# Substitutions in a minibinder against an antibiotic biosynthesis monooxygenase

Target, the antibiotic biosynthesis monooxygenase from an endosymbiont of Galathealinum brachiosum: MYAVIFTAERLVLDDEYNQTAEKMRTLAFEKYNCVDFQSLREGDKEITISYWKNLDDIHAWKQDKEHIQAQQSGRDKWYRHYDVKIVEILREYQEKRGSETEKRGSETY

Starting minibinder, 89 residues: QPPRIVTLTIEGERGGRVYDRTFALEVQDERIRQPFRAHRIPADAPERYTATLSVGGRTRRFPITAEDARRGRPQNPRMRRYALELARQ

This is the structural model for those sequences.
């Protein structure tokens, strides 16, 4: 399992940005076999993590013409800077909150 | 059955925080076979939150409490029902 970790500091985020981000997420799932994607945005910060079974699919997604164009728009107008890390997940596990009486969420499967 | 792409967006009414999650939805025997996933987000009271659920380009918006947003209620029967309704052929 692989992940792509995108972190950014945003400059200007408009409706075009939101539409482009949604389009790129859809493209990754429908054409390039992305298996999970999550994003948190608050203030000027964004963290986005996408999950993939194969490195080849990540490489093909990075070479997609629409994705390249979206990254150019990011460099030109949406981000002060951004960082991308491609990582291999060597191990994963989940833990329940053990010290509080709280109704737990669903486990992942 | 082919998986359906689901996007869950949780947004505070002040627009300060937006959480998105996209995943493949697996439905067997008219039930969701995997946990319906949402993540806990910090949510200030008394701010209201809106959830938007999208499946196959079809959407449903509904209010959620700040507590629901903080607890990451992936087992919410309403969210599961809406996801199944949106996923129907």
């Amino acid at each position: 399992m692989y992940a792509v970790i995108f972190t950014a500091e945003r400059l200007v985020l408009d409706d075009e940005y939101n539409q482009t981000a949604e389009k790129m997420r859809t493209l990754a799932f429908e054409k390039y076999n992305c298996v999970d994607f999550q994003s948190l945005r608050e203030g000027d910060k964004e963290i986005t993590i996408s999950y993939w079974k194969n490195l080849d699919d990540i490489h093909a997604w990075k070479q997609d013409k629409e994705h390249i164009q979206a990254q150019q728009s990011g460099r030109d107008k949406w981000y002060r800077h951004y960082d991308v890390k491609i990582v291999e997940i060597l191990r994963e596990y989940q833990e329940k909150r053990g010290s509080e009486t709280e109704k737990r969420g669903s486990e992942t499967y | 059955q082919p998986p359906r792409i689901v996007t869950l967006t949780i947004e505070g009414e002040r627009g300060g925080r937006v959480y998105d999650r996209t995943f493949a939805l697996e439905v067997q025997d008219e039930r969701i076979r995997q946990p319906f996933r949402a993540h806990r987000i910090p949510a200030d009271a008394p701010e209201r939150y809106t959830a938007t659920l999208s499946v196959g380009g079809r959407t449903r918006r509904f209010p959620i409490t700040a507590e629901d947003a903080r607890r990451g209620r992936p087992q919410n029967p309403r969210m599961r029902r809406y996801a199944l309704e949106l996923a129907r052929q």

The site centres on an exposed target strand running from Val35 to Glu42, beside a helix bearing Arg25 and Phe29. The binder's second strand pairs with it through backbone hydrogen bonds from Val18, Asp20 and Thr22 to target Arg41, Ser39 and Phe37, respectively. All structures and binding effects described here are computed, and however plausible, none has been measured.

Each variant is built on, and compared with, the best design so far, called the template. All substitutions are in the binder.

## p.Arg17Val

Computed binding goes down with p.Arg17Val. In the template, Arg17 of the second strand packs against target Glu42 and forms a salt bridge with it. Valine is short and uncharged, and the variant has no reliably placed complex. The missing charge pair is a likely cause, and the starting design remains the template.

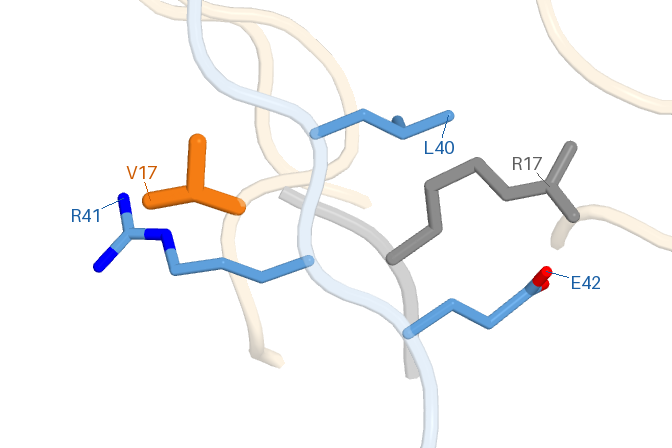
p.Arg17Val beside target Leu40, Arg41 and Glu42, with the old side chain in gray, the new one in orange and target residues in blue. In every panel, a dashed line is a polar contact in that particular model; only those that persist from model to model count as bonds in the text.

## p.Arg71Pro

The predicted effect of p.Arg71Pro is negative. Arg71 lies in the binder's first helix and has no stable contact with the target, yet the variant yields no dependable binding mode. Proline lacks a backbone amide hydrogen and restricts the main chain, so it may disturb the helix. The substitution is not kept.

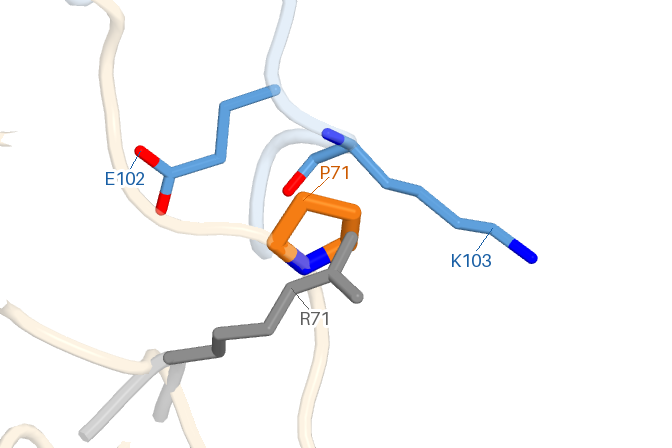
p.Arg71Pro with target Glu102 and Lys103.

## p.Ile5Asn and p.Pro35Tyr

Together, p.Ile5Asn and p.Pro35Tyr are predicted to impair binding. Ile5, in the first strand, packs against target Phe29, and Pro35, in the third, against target Glu107. The variant cannot be placed on the target with confidence. Asparagine may be a poor partner for the aromatic ring, or tyrosine too large to replace proline, but the effects cannot be separated. Both are discarded.

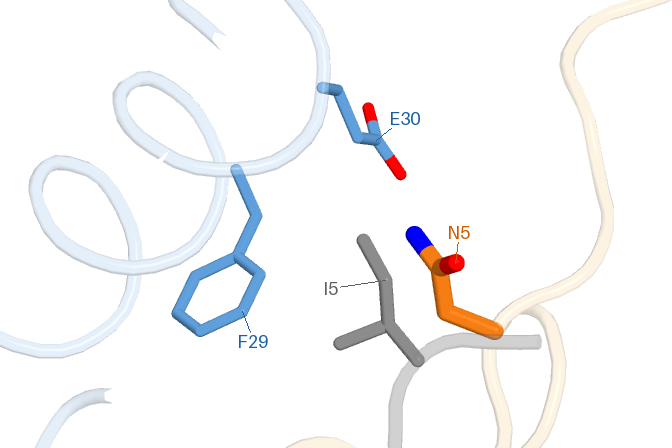
p.Ile5Asn with target Phe29 and Glu30.

## p.Thr22Ser

With p.Thr22Ser, computed binding is essentially unchanged. Serine reproduces the contacts of threonine: a hydrogen bond to target Arg25, packing against Arg25, Phe29 and Phe37, and backbone pairing with Phe37. Binder Tyr19 also gains packing against target Gln38. The threonine methyl group appears dispensable, but removing it offers no advantage, and Thr22 stays.

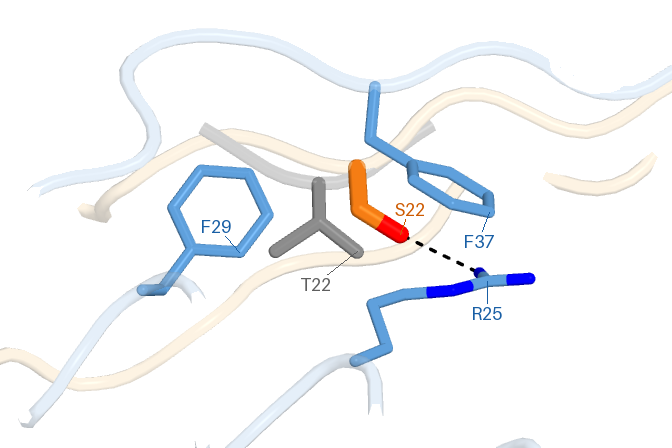
p.Thr22Ser among target Arg25, Phe29 and Phe37.

## p.Gly16Ala

The substitution p.Gly16Ala lowers computed binding. Gly16 sits in the loop leading into the second strand and only grazes target Arg41, Glu42 and Gly43. With alanine, the position of the binder becomes uncertain. Such light contacts do not explain the result, though the loop may need a backbone conformation that glycine adopts more readily. Glycine is retained.

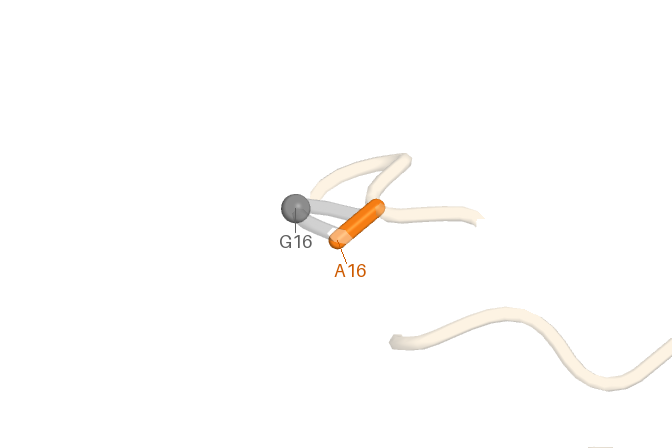
Close-up of p.Gly16Ala, with no target residue near enough to be drawn.

## p.Arg71Glu

The predicted effect of p.Arg71Glu is neutral. Neither side chain contacts the target consistently, although elsewhere binder Arg37 comes near the like-charged target Lys96. Since this helical position tolerates charge reversal, the earlier proline result more probably reflects backbone geometry than the loss of arginine. The template is unchanged.

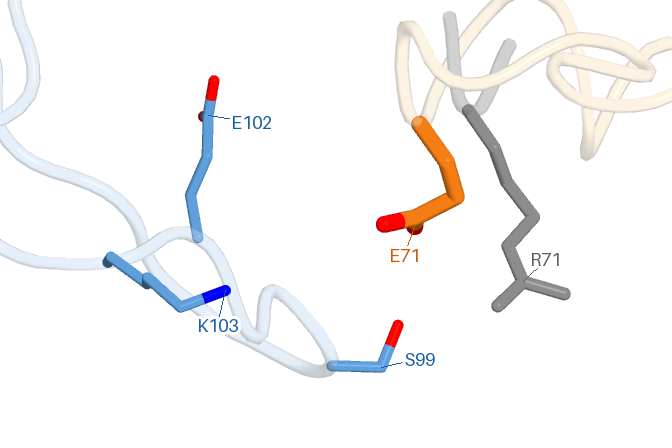
p.Arg71Glu with target Ser99, Glu102 and Lys103.

## p.Phe36Asn

Computed binding goes up with p.Phe36Asn. In the loop after the third strand, Phe36 has no persistent target contact, and Asn36 only brushes target Val35. The binder as a whole shifts, however. Its Thr7 takes over from Ile5 in packing against target Phe29, its Glu11 forms a salt bridge with target Arg41, and the backbone of its Gly56 hydrogen-bonds to target Glu30.

The gain seems to come from this repositioning more than from any bond made by the asparagine. This variant becomes the template.

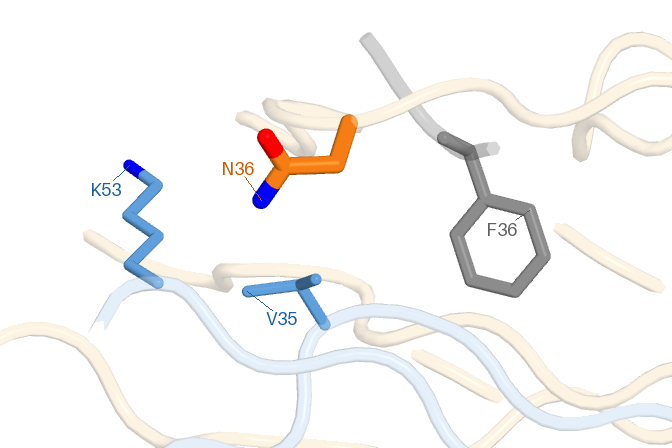
p.Phe36Asn near target Val35 and Lys53.

## p.Arg17Glu and p.Arg21Lys

Combining p.Arg17Glu with p.Arg21Lys sends computed binding sharply down. In the template, Arg17 packs against target Leu40 and Glu42 and forms a salt bridge with the latter, while Arg21 pairs with target Asp36 and packs against Gln38. No reliable complex emerges for the variant.

Lysine preserves the charge at position 21, whereas glutamate at 17 would face another acid. That repulsion is the likelier cause and agrees with the valine result, although this variant does not isolate it. Neither substitution is kept.

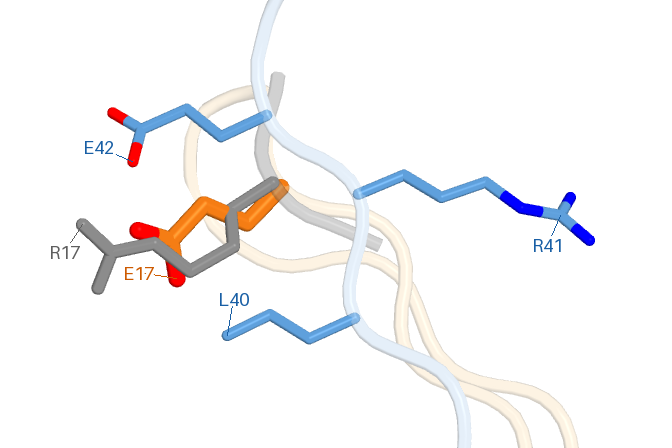
p.Arg17Glu with target Leu40, Arg41 and Glu42.

## p.Arg21Glu and p.His39Thr

The pair p.Arg21Glu and p.His39Thr is predicted to impair binding severely. It replaces both the arginine that pairs with target Asp36 and a loop histidine that hydrogen-bonds to and packs against target Gln94. The variant has no well-defined position on the target. Glutamate would be expected to repel Asp36, and threonine may be too short to reach Gln94, so either could contribute. The template stands.

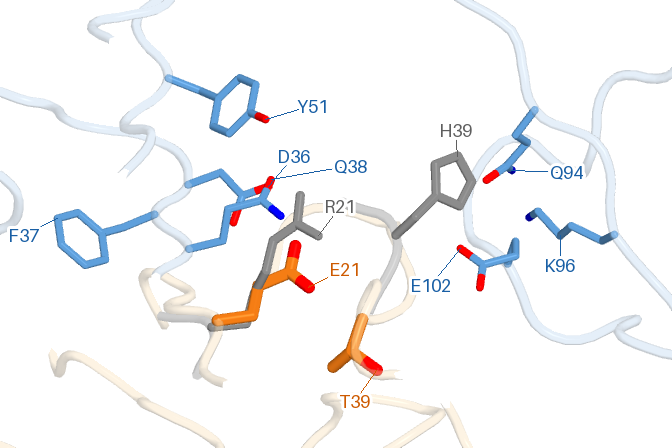
p.Arg21Glu and p.His39Thr with target residues including Asp36, Gln38 and Gln94.

## p.Arg21Lys and p.Asn36Tyr

Computed binding holds about level with p.Arg21Lys and p.Asn36Tyr. Lys21 keeps the salt bridge to target Asp36 and the packing against Gln38, and it adds a hydrogen bond to Gln38 as binder Tyr19 loses one. Binder Tyr36 packs against target Met1, Val35 and Asp36, where asparagine hardly reaches the surface. Binder Gln75 also gains packing against target Tyr109.

The added contacts bring no net benefit, and the pair is not adopted. Lysine appears adequate at position 21, which strengthens the case against Glu17 in the earlier pair.

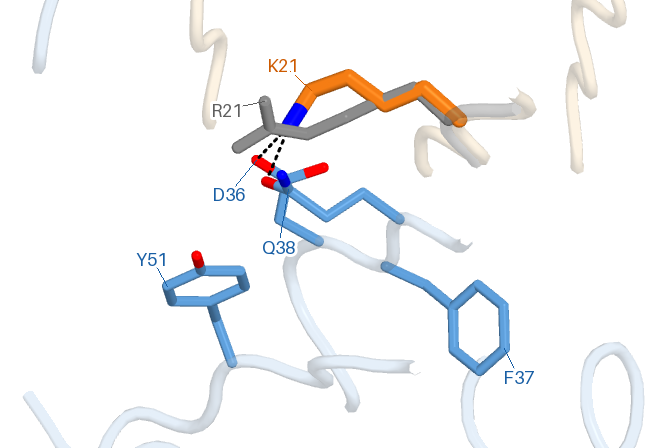
p.Arg21Lys with target Asp36, Phe37, Gln38 and Tyr51.

## p.Thr22Ile

For p.Thr22Ile, the predicted effect is negative. Like threonine in this template, isoleucine packs against target Arg25, Phe29 and Phe37 and pairs with the Phe37 backbone. Binder Asn36 even gains a backbone hydrogen bond to target Gly105, so the contacts do not account for the decline. Given that serine is tolerated, a small hydroxyl-bearing residue may suit the space beside Arg25 better than a larger hydrocarbon. Thr22 is retained.

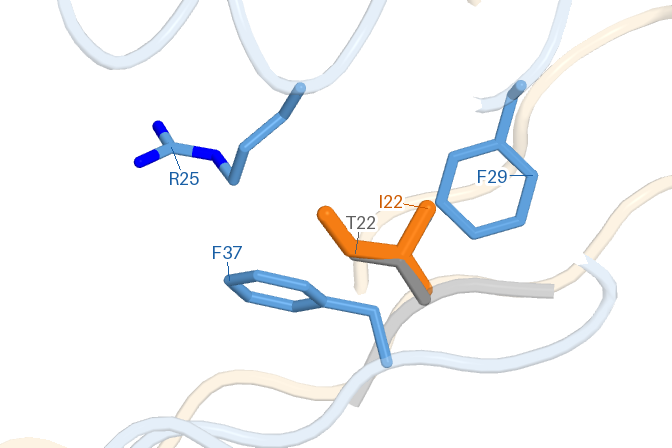
p.Thr22Ile among target Arg25, Phe29 and Phe37.

## p.Phe23Ala and p.Ala38Leu

Introducing p.Phe23Ala and p.Ala38Leu makes little difference to computed binding. Phe23, in the second strand, lightly touches target Phe29 and Asp36, and alanine keeps only the touch on Phe29. In the loop, Ala38 grazes target Glu102, whereas leucine grazes target Asp36. Binder Thr7 gains packing against target Thr26. Both positions appear peripheral in this template, and neither change is carried forward.

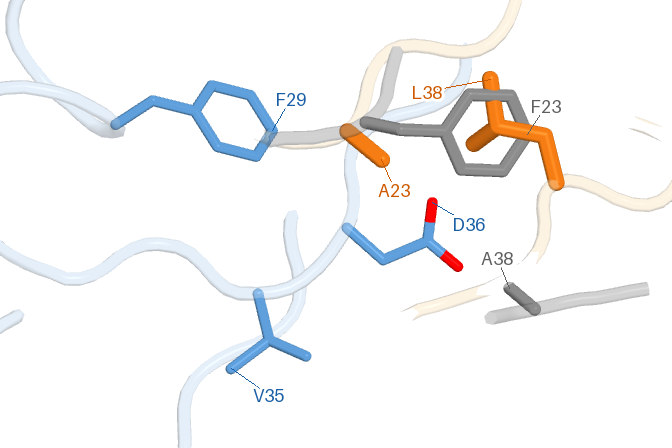
p.Ala38Leu and p.Phe23Ala with target Phe29, Val35 and Asp36.

## p.Ile41Phe and p.Val55Arg

Jointly, p.Ile41Phe and p.Val55Arg are predicted to improve binding. Loop position 41 has no lasting target contact with either residue. In the fourth strand, Val55 just reaches target Glu30, and arginine lightly touches both Thr26 and Glu30. Elsewhere, binder Thr7 packs against target Thr26, and binder Asn36 packs against target Lys103 and hydrogen-bonds to the Arg104 backbone. Binder Arg21 loses its packing against target Gln38.

A positive charge near Glu30 may help, although no salt bridge forms, and phenylalanine may adjust the binder's loop. Neither can be credited alone, and both enter the template.

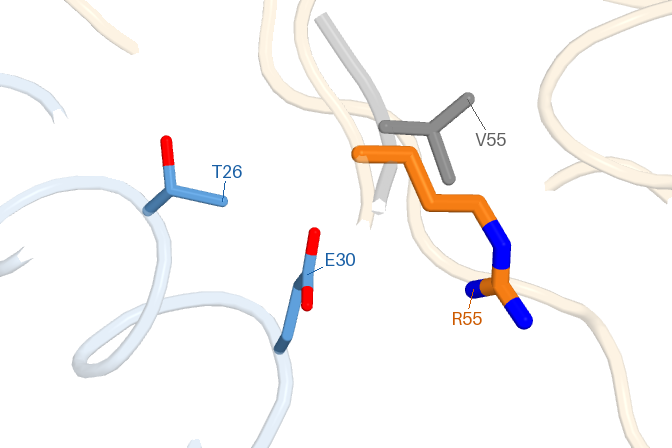
p.Val55Arg with target Thr26 and Glu30.

## p.Val18Phe

No appreciable change in computed binding follows p.Val18Phe. Phenylalanine keeps both the backbone pairing with target Arg41 and the packing against it, while binder Asp20 loses its salt bridge to target Arg25. Strand pairing uses main-chain atoms, which probably explains why a much larger side chain is tolerated. Val18 stays.

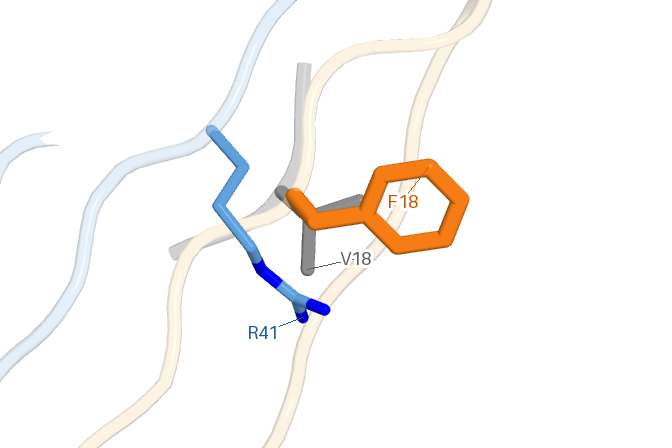
p.Val18Phe beside target Arg41.

## p.Ile32Met

The variant carrying p.Ile32Met matches the template in computed binding, or nearly so. Ile32, in the third strand, packs against the target's terminal Tyr109 and pairs with its backbone, whereas methionine makes no stable contact. Binder Asn36 also loses its hydrogen bond to target Arg104, while binder Arg21 regains packing against target Gln38. The contacts of Ile32 therefore seem to contribute little, or their loss is offset. The template is unchanged.

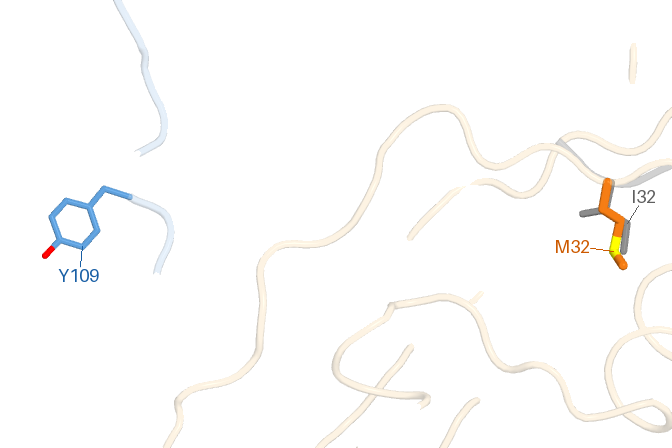
p.Ile32Met with target Tyr109.

## p.Phe23Trp

With p.Phe23Trp, the predicted effect is positive. Phenylalanine grazes target Phe29, and the larger indole also reaches Val35, though still lightly. Binder Ala38 gains a hydrogen bond with target Glu102, and binder Arg40 one to the backbone of target Glu100, while binder Ala24 stops packing against Phe29.

Because alanine at position 23 is tolerated in an earlier pair, a ring here does not look essential. Tryptophan may act indirectly, settling the binder's loop against the target's C-terminal segment. It joins the template.

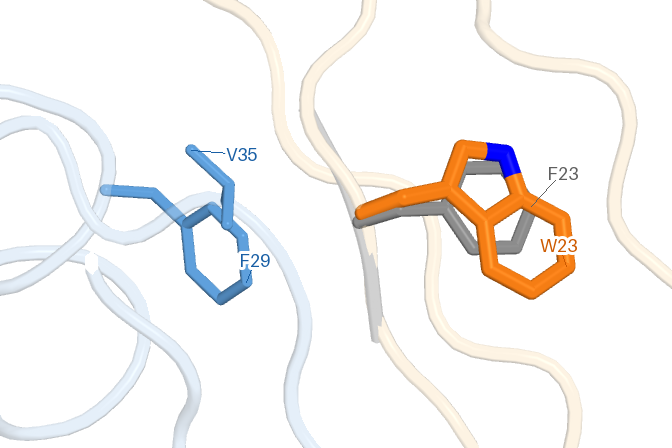
p.Phe23Trp with target Phe29 and Val35.

## p.Gln34Ala and p.Arg55Tyr

Computed binding goes down when p.Gln34Ala and p.Arg55Tyr are combined. Gln34, in the third strand, hydrogen-bonds to and packs against target Tyr109. Alanine loses both interactions and keeps only the backbone pairing with target Glu107. Tyr55 grazes target Glu30 as arginine does, but lacks the complementary charge.

Binder Arg21 and Ala38 also lose their bonds to target Glu102, and binder Thr59 its hydrogen bond to target Glu22. New packing by binder Arg21, Ala24 and Pro74 apparently does not make up for the lost polar interactions. Either substitution could be responsible, and both are dropped.

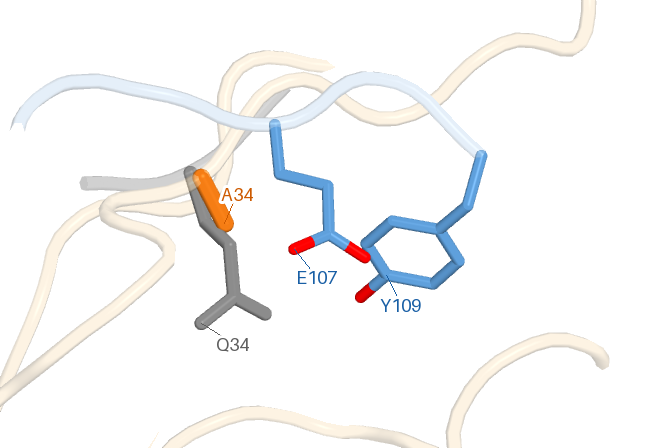
p.Gln34Ala with target Glu107 and Tyr109.

## p.Leu25His

A large drop in computed binding follows p.Leu25His. Leu25, in the second strand, makes only slight contact with target Tyr109, whereas histidine packs against it and forms a hydrogen bond. At the same time, binder Gln34 loses both its hydrogen bond and its packing with Tyr109, and binder Arg21 loses its salt bridge to target Glu102. Histidine may compete with Gln34 for the tyrosine and unsettle the neighbouring target segment, so that its new contacts cost more than they provide. Leucine is retained.

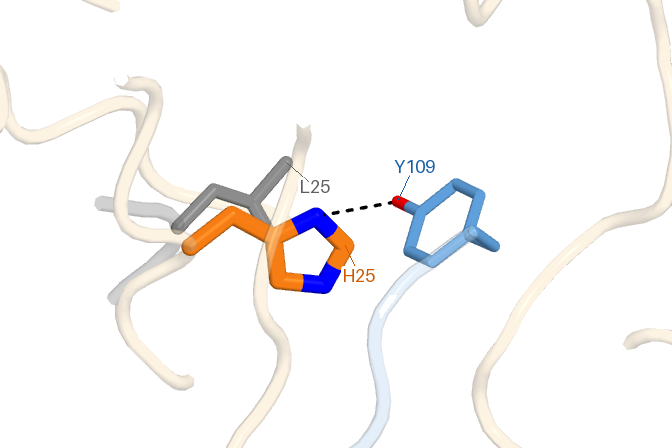
p.Leu25His beside target Tyr109.

## The best design

The best design carries p.Phe23Trp, p.Phe36Asn, p.Ile41Phe and p.Val55Arg. Its computed binding is far above that of the starting design, and its interface is modelled with confidence.

Sequence: QPPRIVTLTIEGERGGRVYDRTWALEVQDERIRQPNRAHRFPADAPERYTATLSRGGRTRRFPITAEDARRGRPQNPRMRRYALELARQ

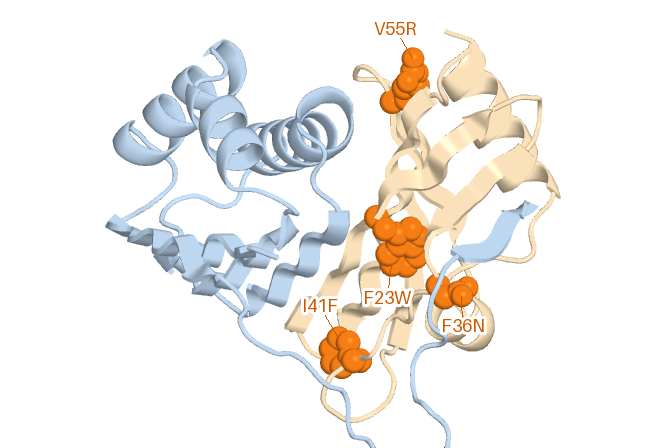
The whole final complex, with the target in pale blue, the binder in pale orange and side chains that differ from the start as orange spheres.

## What the predictions favor for this target

The predictions favor a binder strand that pairs with target Phe37, Ser39 and Arg41 and carries complementary charges. Binder position 17 suits arginine, facing target Glu42. Position 21 suits arginine or apparently lysine, facing target Asp36. Binder Asp20 and Glu11 meet the target's basic residues, Asp20 pairing with Arg25 and Arg41 and Glu11 with Arg41, although neither is varied here. Position 22 favors threonine or serine against target Arg25, Phe29 and Phe37, while position 18 accepts valine or phenylalanine.

A second contact area follows the target's C-terminal segment, where binder Gln34 engages Tyr109 and binder Asn36 lies along Lys103 to Glu107. Around these areas, the predictions favor tryptophan at 23, and phenylalanine at 41 together with arginine at 55. All three touch the target lightly or not at all, so their benefit may be indirect.

The changes to avoid are valine at 17, isoleucine at 22, histidine at 25, alanine in place of Gly16 and proline at helical position 71. Acids at 17 or 21 also look unfavorable, though each appears only in a pair, and Asn5 with Tyr35 and Ala34 with Tyr55 are disfavored as combinations. A new contact does not by itself raise computed binding, particularly when existing polar interactions are lost with it.